Target, oxidation resistance protein 1 from Otomorpha (possibly a single domain): MADHDCCTLVIIRDNHEQVFGAFCTAPLKISSLYYGTGQSFLYSFAPHLEVYKWTFTNSYFIKGSKEYLAFGGGGGHFGLWLCGDLNRGRSQKCETFNNDLLSFTEDFFIDAVEVWALV

Starting binder, a nanobody: QVQLQESGGGLVQPGGSLTLSCAASGYTYREAITGWFRQAPGKENEGVAAIMFIDGSTTYADSVKGRFTISRDNAKDTVYLRMNSLKPEDTAIYYCASLGYDSQGQPYTIYWGQGTQVTVSS

In silico complex, binder last:
Amino acid sequence: MADHDCCTLVIIRDNHEQVFGAFCTAPLKISSLYYGTGQSFLYSFAPHLEVYKWTFTNSYFIKGSKEYLAFGGGGGHFGLWLCGDLNRGRSQKCETFNNDLLSFTEDFFIDAVEVWALV
Amino acid sequence: QVQLQESGGGLVQPGGSLTLSCAASGYTYREAITGWFRQAPGKENEGVAAIMFIDGSTTYADSVKGRFTISRDNAKDTVYLRMNSLKPEDTAIYYCASLGYDSQGQPYTIYWGQGTQVTVSS
């Protein structure tokens, strides 16, 4: 597996047919510490197209364990949170990206997930 | 550099059909998702349809389900929006947008087309 300059694009379609996700400047990994760089972002693609870039307020880009994967943090909120079994997720405004909710609701069920490793 | 160009818009009577094309250039085989969006005068921009590259799965706005079909021709790097049973409410500028990675090594970003006008009127 390529290990340098690998970026990851995460694409989610939820149970309301909304499409959104995250772009990560690192391969996804299990880490109790935040990783990634400020070139990471959150996005909503359908029904509305928005990109939420780094606010420069913290460096809480990506974090994950076997129980979950999260993008963006601060203030007790994750910009995008995915349950480890990928059946459900949550999105809240976080300090890292100052994002809107990525879905219509804070909590959503996942209909499809695509992960692209960009090498 | 990825560039998207829409075509196929025009004037059509209610009940008619049009097919829009979104042609990509700039070595765009790494597009992950492409979608069609529209903006009518005085209204918010809204998503119409999207297609994921890997499995071809699609999503549609409720207002167009059953009437519009999105598809992709990988050999031509072109995404189509076939619009049937057009209504005056479908009048808008239609844009394609893509989340992709060009062959020059630029990171993923959103690429937009310039728009094509669709007008549905008697």
């Amino acid at each position: 597996m390529a290990d340098h300059d690998c970026c990851t694009l995460v694409i989610i379609r939820d149970n309301h047919e909304q499409v959104f996700g995250a772009f990560c400047t690192a391969p996804l990994k299990i880490s109790s510490l935040y990783y990634g760089t400020g070139q990471s972002f959150l996005y909503s693609f359908a029904p509305h197209l928005e990109v939420y870039k780094w606010t420069f307020t913290n460096s809480y880009f990506i974090k994950g364990s076997k129980e979950y994967l999260a993008f963006g943090g601060g203030g007790g909120h994750f910009g995008l949170w995915l349950c480890g079994d990928l059946n459900r997720g949550r999105s809240q405004k976080c300090e890292t990206f100052n994002n809107d909710l990525l879905s219509f609701t804070e909590d959503f069920f996942i209909d499809a997930v695509e992960v692209w490793a960009l090498v | 550099q990825v560039q998207l160009q829409e075509s196929g818009g025009g004037l059509v009577q209610p009940g008619g059909s049009l097919t829009l094309s979104c042609a990509a250039s700039g070595y765009t085989y790494r597009e992950a998702i492409t979608g069609w969006f529209r903006q009518a005068p005085g209204k918010e921009n809204e998503g119409v349809a999207a297609i994921m590259f890997i499995d071809g799965s699609t999503t549609y706005a409720d207002s167009v389900k059953g009437r519009f079909t999105i598809s992709r021709d990988n050999a031509k790097d072109t995404v189509y929006l076939r619009m049937n049973s057009l209504k005056p409410e479908d009048t808008a500028i239609y844009y394609c947008a893509s989340l992709g990675y060009d062959s020059q090594g630029q990171p993923y970003t959103i690429y937009w087309g310039q728009g094509t006008q669709v007008t549905v009127s008697s």

The site is mostly strands, with hydrophobic L9, I11, V19, F23, Y43, F45 and W116, acidic E17 and E114, and a loop carrying P47 and L49. All structures and binding effects here are computed, and none has been measured.

Numbering runs sequentially along each chain, without an antibody scheme. Each step changes the binder and is compared with the baseline, the best design so far.

Does binding get worse or better with A to F at position 32 and F to A at position 53?

Result: Worse, the prediction says. These binder residues, in CDR1 and CDR2, both rest against target W116. The variant has no reliable pose, but moving the aromatic ring between them may spoil that fit.

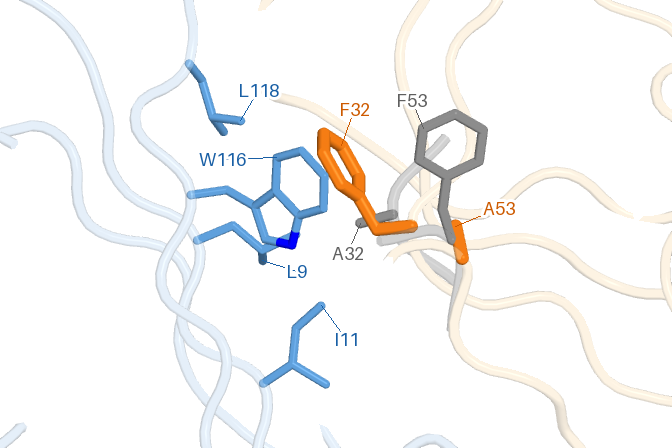
A to F at 32 and F to A at 53 near L9, I11, W116 and L118, with old side chains gray, new ones orange and target residues blue. Here and below, any dashes link polar atoms that lie close in one sampled model; some don't hold up in repeat predictions, and the text doesn't count them.

Do T to Y at position 59 and S to I at position 98 make a weaker or stronger partner?

Result: Predicted to be far weaker. Binder T59, in CDR2, hydrogen-bonds to the backbone of target E17, while S98, in CDR3, grazes F45. Both replacements are bulkier, but with no dependable pose the cause stays open.

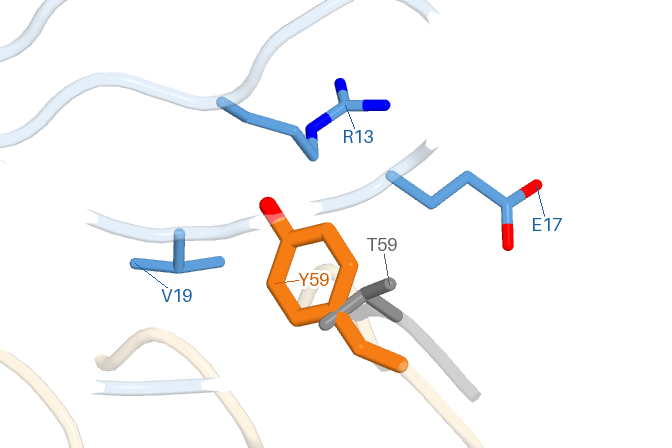
T to Y at 59, with target R13, E17 and V19.

Are I to R at position 54 and I to V at position 110 expected to enhance or reduce affinity?

Result: Expected to enhance it, so this becomes the baseline. In CDR2, R54 keeps isoleucine's contacts with target E114 and W116 and adds a hydrogen bond to the V115 backbone. Its positive charge plausibly suits the acidic neighbor. In CDR3, V110 keeps target L49 but gives up F45 and V51.

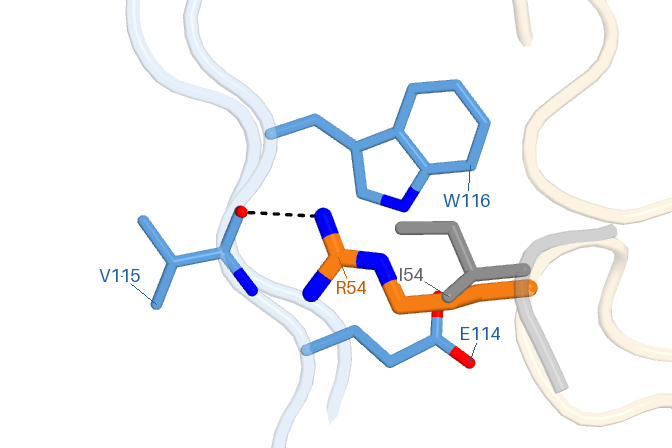
I to R at 54, with target E114, V115 and W116.

Would G to N at position 35 and A to V at position 97 make the binder better?

Result: Probably not; it is predicted to be far worse. Binder G35 (CDR1) and A97 (CDR3) both skim target F45, and A97 also skims L49. No trustworthy pose emerges, perhaps because there is little room for larger side chains.

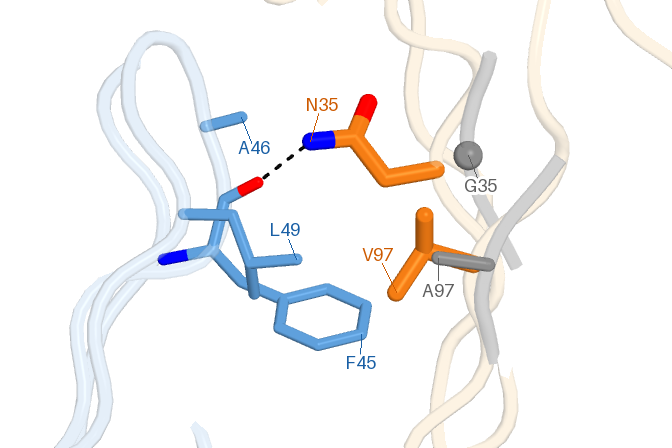
G to N at 35 and A to V at 97, with target F45, A46 and L49.

Does binding improve or decline with I to W at position 33 and Y to M at position 108?

Result: A steep decline is predicted. Binder I33 (CDR1) sits against target I11 and F45, and Y108 (CDR3) against L9 and F23. The variant cannot be placed with confidence. Tryptophan may be too big, though methionine could contribute.

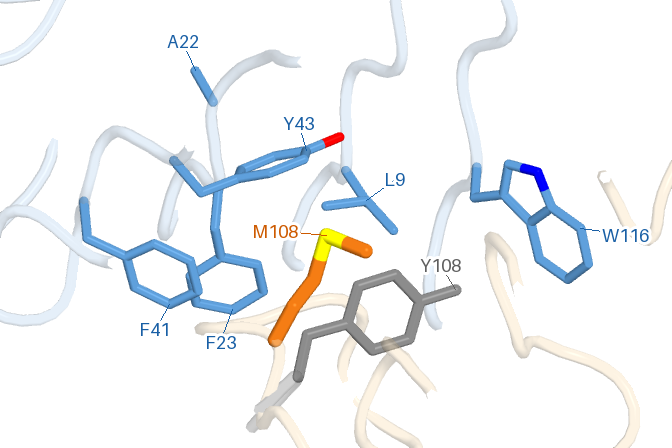
Y to M at 108, laid onto the earlier pose, with target L9, A22, F23, F41, Y43 and W116.

Is the binder weaker or stronger with R to F at position 54 and T to Y at position 59?

Result: Weaker, as modelled. F54 still meets target E114 and W116, Y59 lies against E17, A46 and P47, and binder M52 gains V19. But the hydrogen bonds to the V115 and E17 backbones vanish, and the added contact apparently does not repay them.

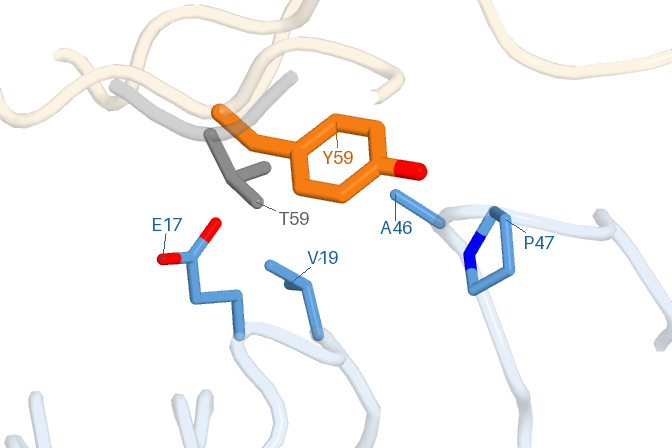
T to Y at 59, with target E17, V19, A46 and P47.

Should we expect E to D at position 31 and I to V at position 33 to raise or lower affinity?

Result: Expected to lower it. Both CDR1 side chains shorten: position 31 loses its faint touch on target W116, and V33 keeps F45 but loses I11. Binder R54 gains a backbone hydrogen bond with E114, which seemingly cannot offset the poorer filling.

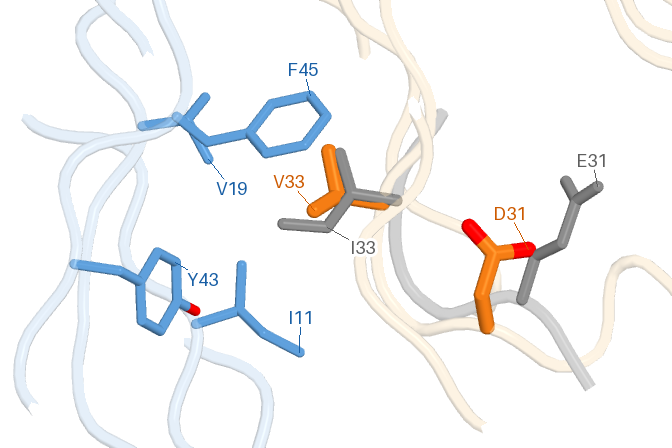
I to V at 33 and E to D at 31, with target I11, V19, Y43 and F45.

Would A to G at position 32 and I to E at position 33 help?

Result: Probably not; predicted binding is much worse, with no reliable pose. Glycine removes the methyl group facing target W116. Glutamate brings a charge to the spot beside I11 and F45, where shedding its water would likely be costly.

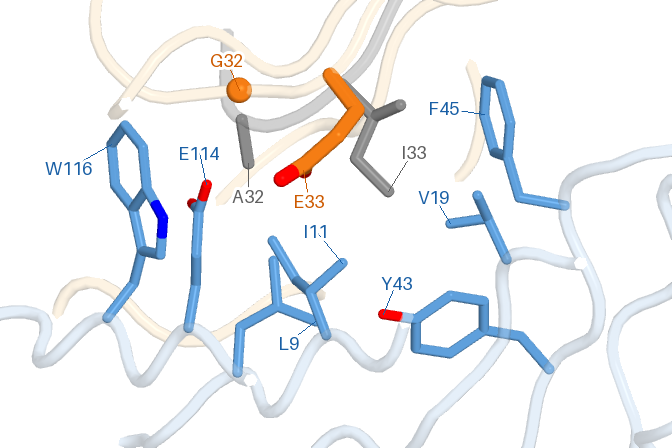
I to E at 33 and A to G at 32, laid onto the earlier pose, with target L9, I11, V19, Y43, F45, E114 and W116.

Does binding get worse or better with D to S at position 55 and S to R at position 103?

Result: Better, by prediction, and both changes carry forward. Binder D55, in CDR2, holds a negative charge close to target E114. Serine removes that likely repulsion and hydrogen-bonds to the glutamate instead. In CDR3, R103 brushes target V119, where S103 had no lasting contact.

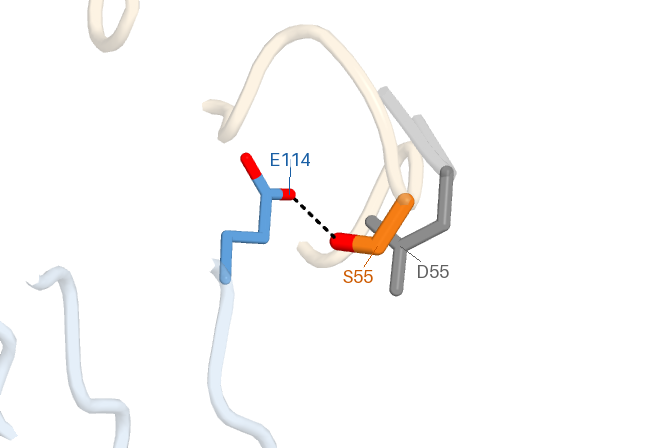
D to S at 55, with target E114.

Do I to L at position 33 and P to A at position 107 give a weaker or stronger partner?

Result: Predicted to be stronger, making a new baseline. L33 keeps target I11, V19 and F45 but drops Y43, while A107, in CDR3, settles against F23, which proline only grazed. Binder R30 gains a hydrogen bond to the A117 backbone, and L99 loses F45. These mixed shifts offer no single explanation.

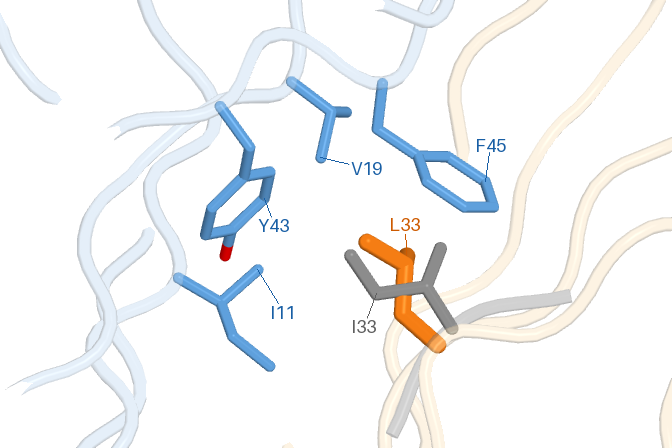
I to L at 33, with target I11, V19, Y43 and F45.

Are S to G at position 57 and L to R at position 99 expected to enhance or reduce affinity?

Result: Expected to reduce it sharply. Binder S57 (CDR2) only skims target R13 and A112, whereas L99 (CDR3) nestles against L9 and Y43. No convincing pose is found; a charge in that hydrophobic patch is a plausible cause.

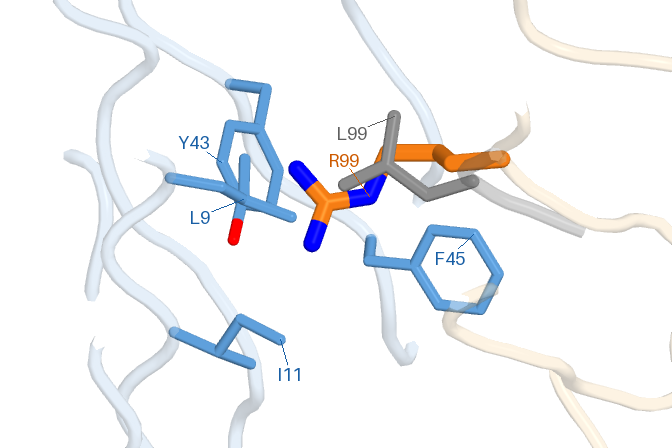
L to R at 99, laid onto the earlier pose, with target L9, I11, Y43 and F45.

Would L to W at position 33 and S to Y at position 55 improve the binder?

Result: Probably not; the prediction is far worse, and the pose is uncertain. Large rings replace the leucine against target I11, V19 and F45 and the serine bonded to E114. Both variants with W33 fare badly, which suggests crowding without isolating it.

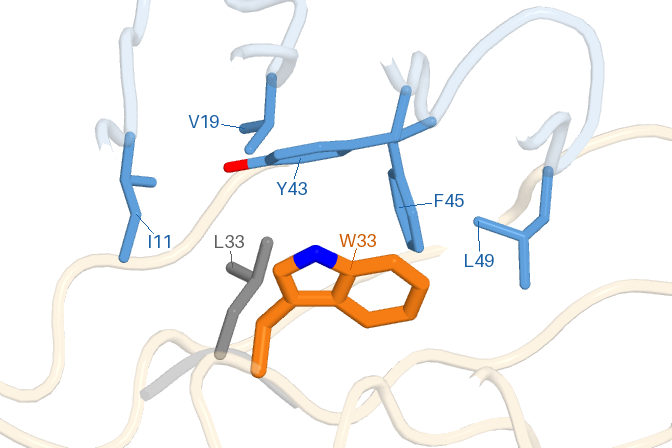
L to W at 33, with target I11, V19, Y43, F45 and L49.

Does binding decline or improve with E to I at position 31 and Y to A at position 108?

Result: It is predicted to improve, and the baseline takes both changes. I31 grazes target W116, as glutamate did. A108 keeps F23 and trades L9 for F41. Binder Y101 gains C7 and F23, and R103 closes on V119, although A107 loses F23 and R30 loses its bond to A117. Removing the ring may let CDR3 settle differently.

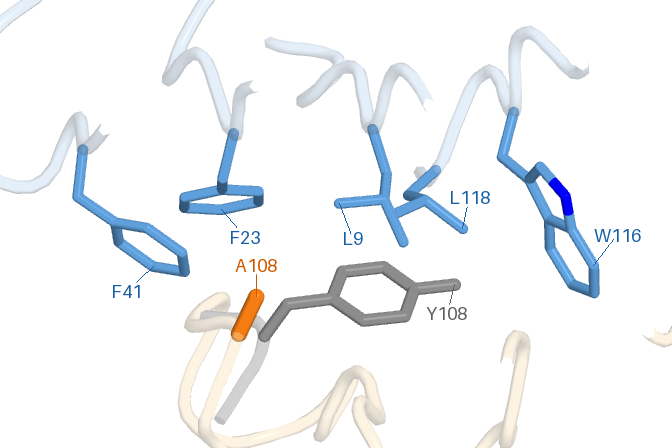
Y to A at 108, with target L9, F23, F41, W116 and L118.

Is the binder weaker or stronger with I to L at position 31 and A to F at position 97?

Result: Much weaker, as modelled. L31 slips away from target W116. F97 presses on F45 and L49, which alanine only skimmed, and binder E44 and N45 gain hydrogen bonds to H48. Yet binder L33 and F37 lose F45, and M52 loses A112, so the new ring may be wedging established contacts apart.

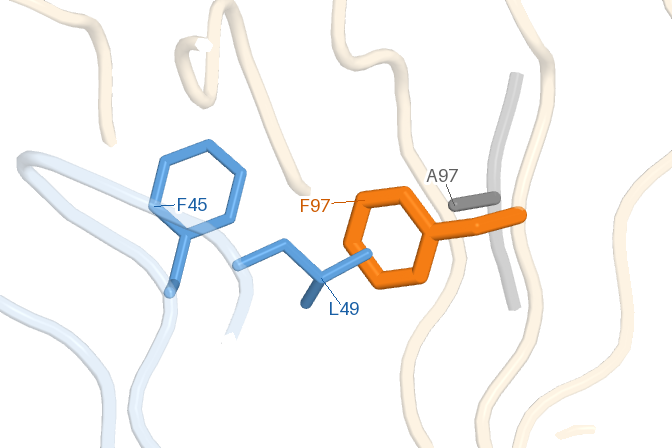
A to F at 97, with target F45 and L49.

Should we expect I to F at position 31 and L to N at position 99 to raise or lower affinity?

Result: Expected to lower it greatly. F31 makes no stable target contact. N99 keeps target L9 and F45 but loses Y43, and binder R103 loses V119. Like arginine, polar asparagine seems poorly matched to this hydrophobic patch.

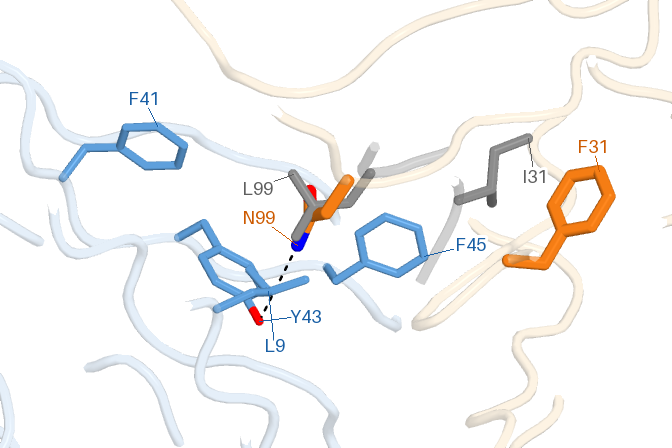
L to N at 99 and I to F at 31, with target L9, F41, Y43 and F45.

The best design comes from the step that changes positions 31 and 108. It has a confidently modelled interface and is predicted to bind far better than the start.

Its sequence: QVQLQESGGGLVQPGGSLTLSCAASGYTYRIALTGWFRQAPGKENEGVAAIMFRSGSTTYADSVKGRFTISRDNAKDTVYLRMNSLKPEDTAIYYCASLGYDRQGQAATVYWGQGTQVTVSS

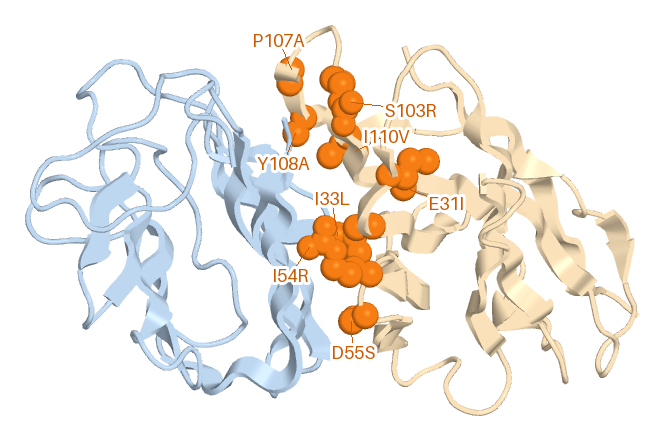
The final complex, with the target pale blue, the binder pale orange and side chains that differ from the start as orange spheres.

What does this target want? Since the changes come in pairs, single-position preferences are inferences. The predictions favor medium hydrophobic side chains at the center: leucine at binder position 33 against target V19 and F45, and at 99 against L9, Y43 and F45. Binder F37, V110 and W112 cover L49, while A32 and F53 meet W116. In CDR3, alanine at 108 and Y101 share target F23, with R103 reaching V119.

Around the acidic residues, the predictions favor polar partners: binder R54 and S55 at target E114, and T59 and a salt bridge from K65 at E17. They favor keeping positions 35 and 97 small, and avoiding a negative charge at 55, tryptophan or glutamate at 33, tyrosine at 59, and polar or charged side chains at 99.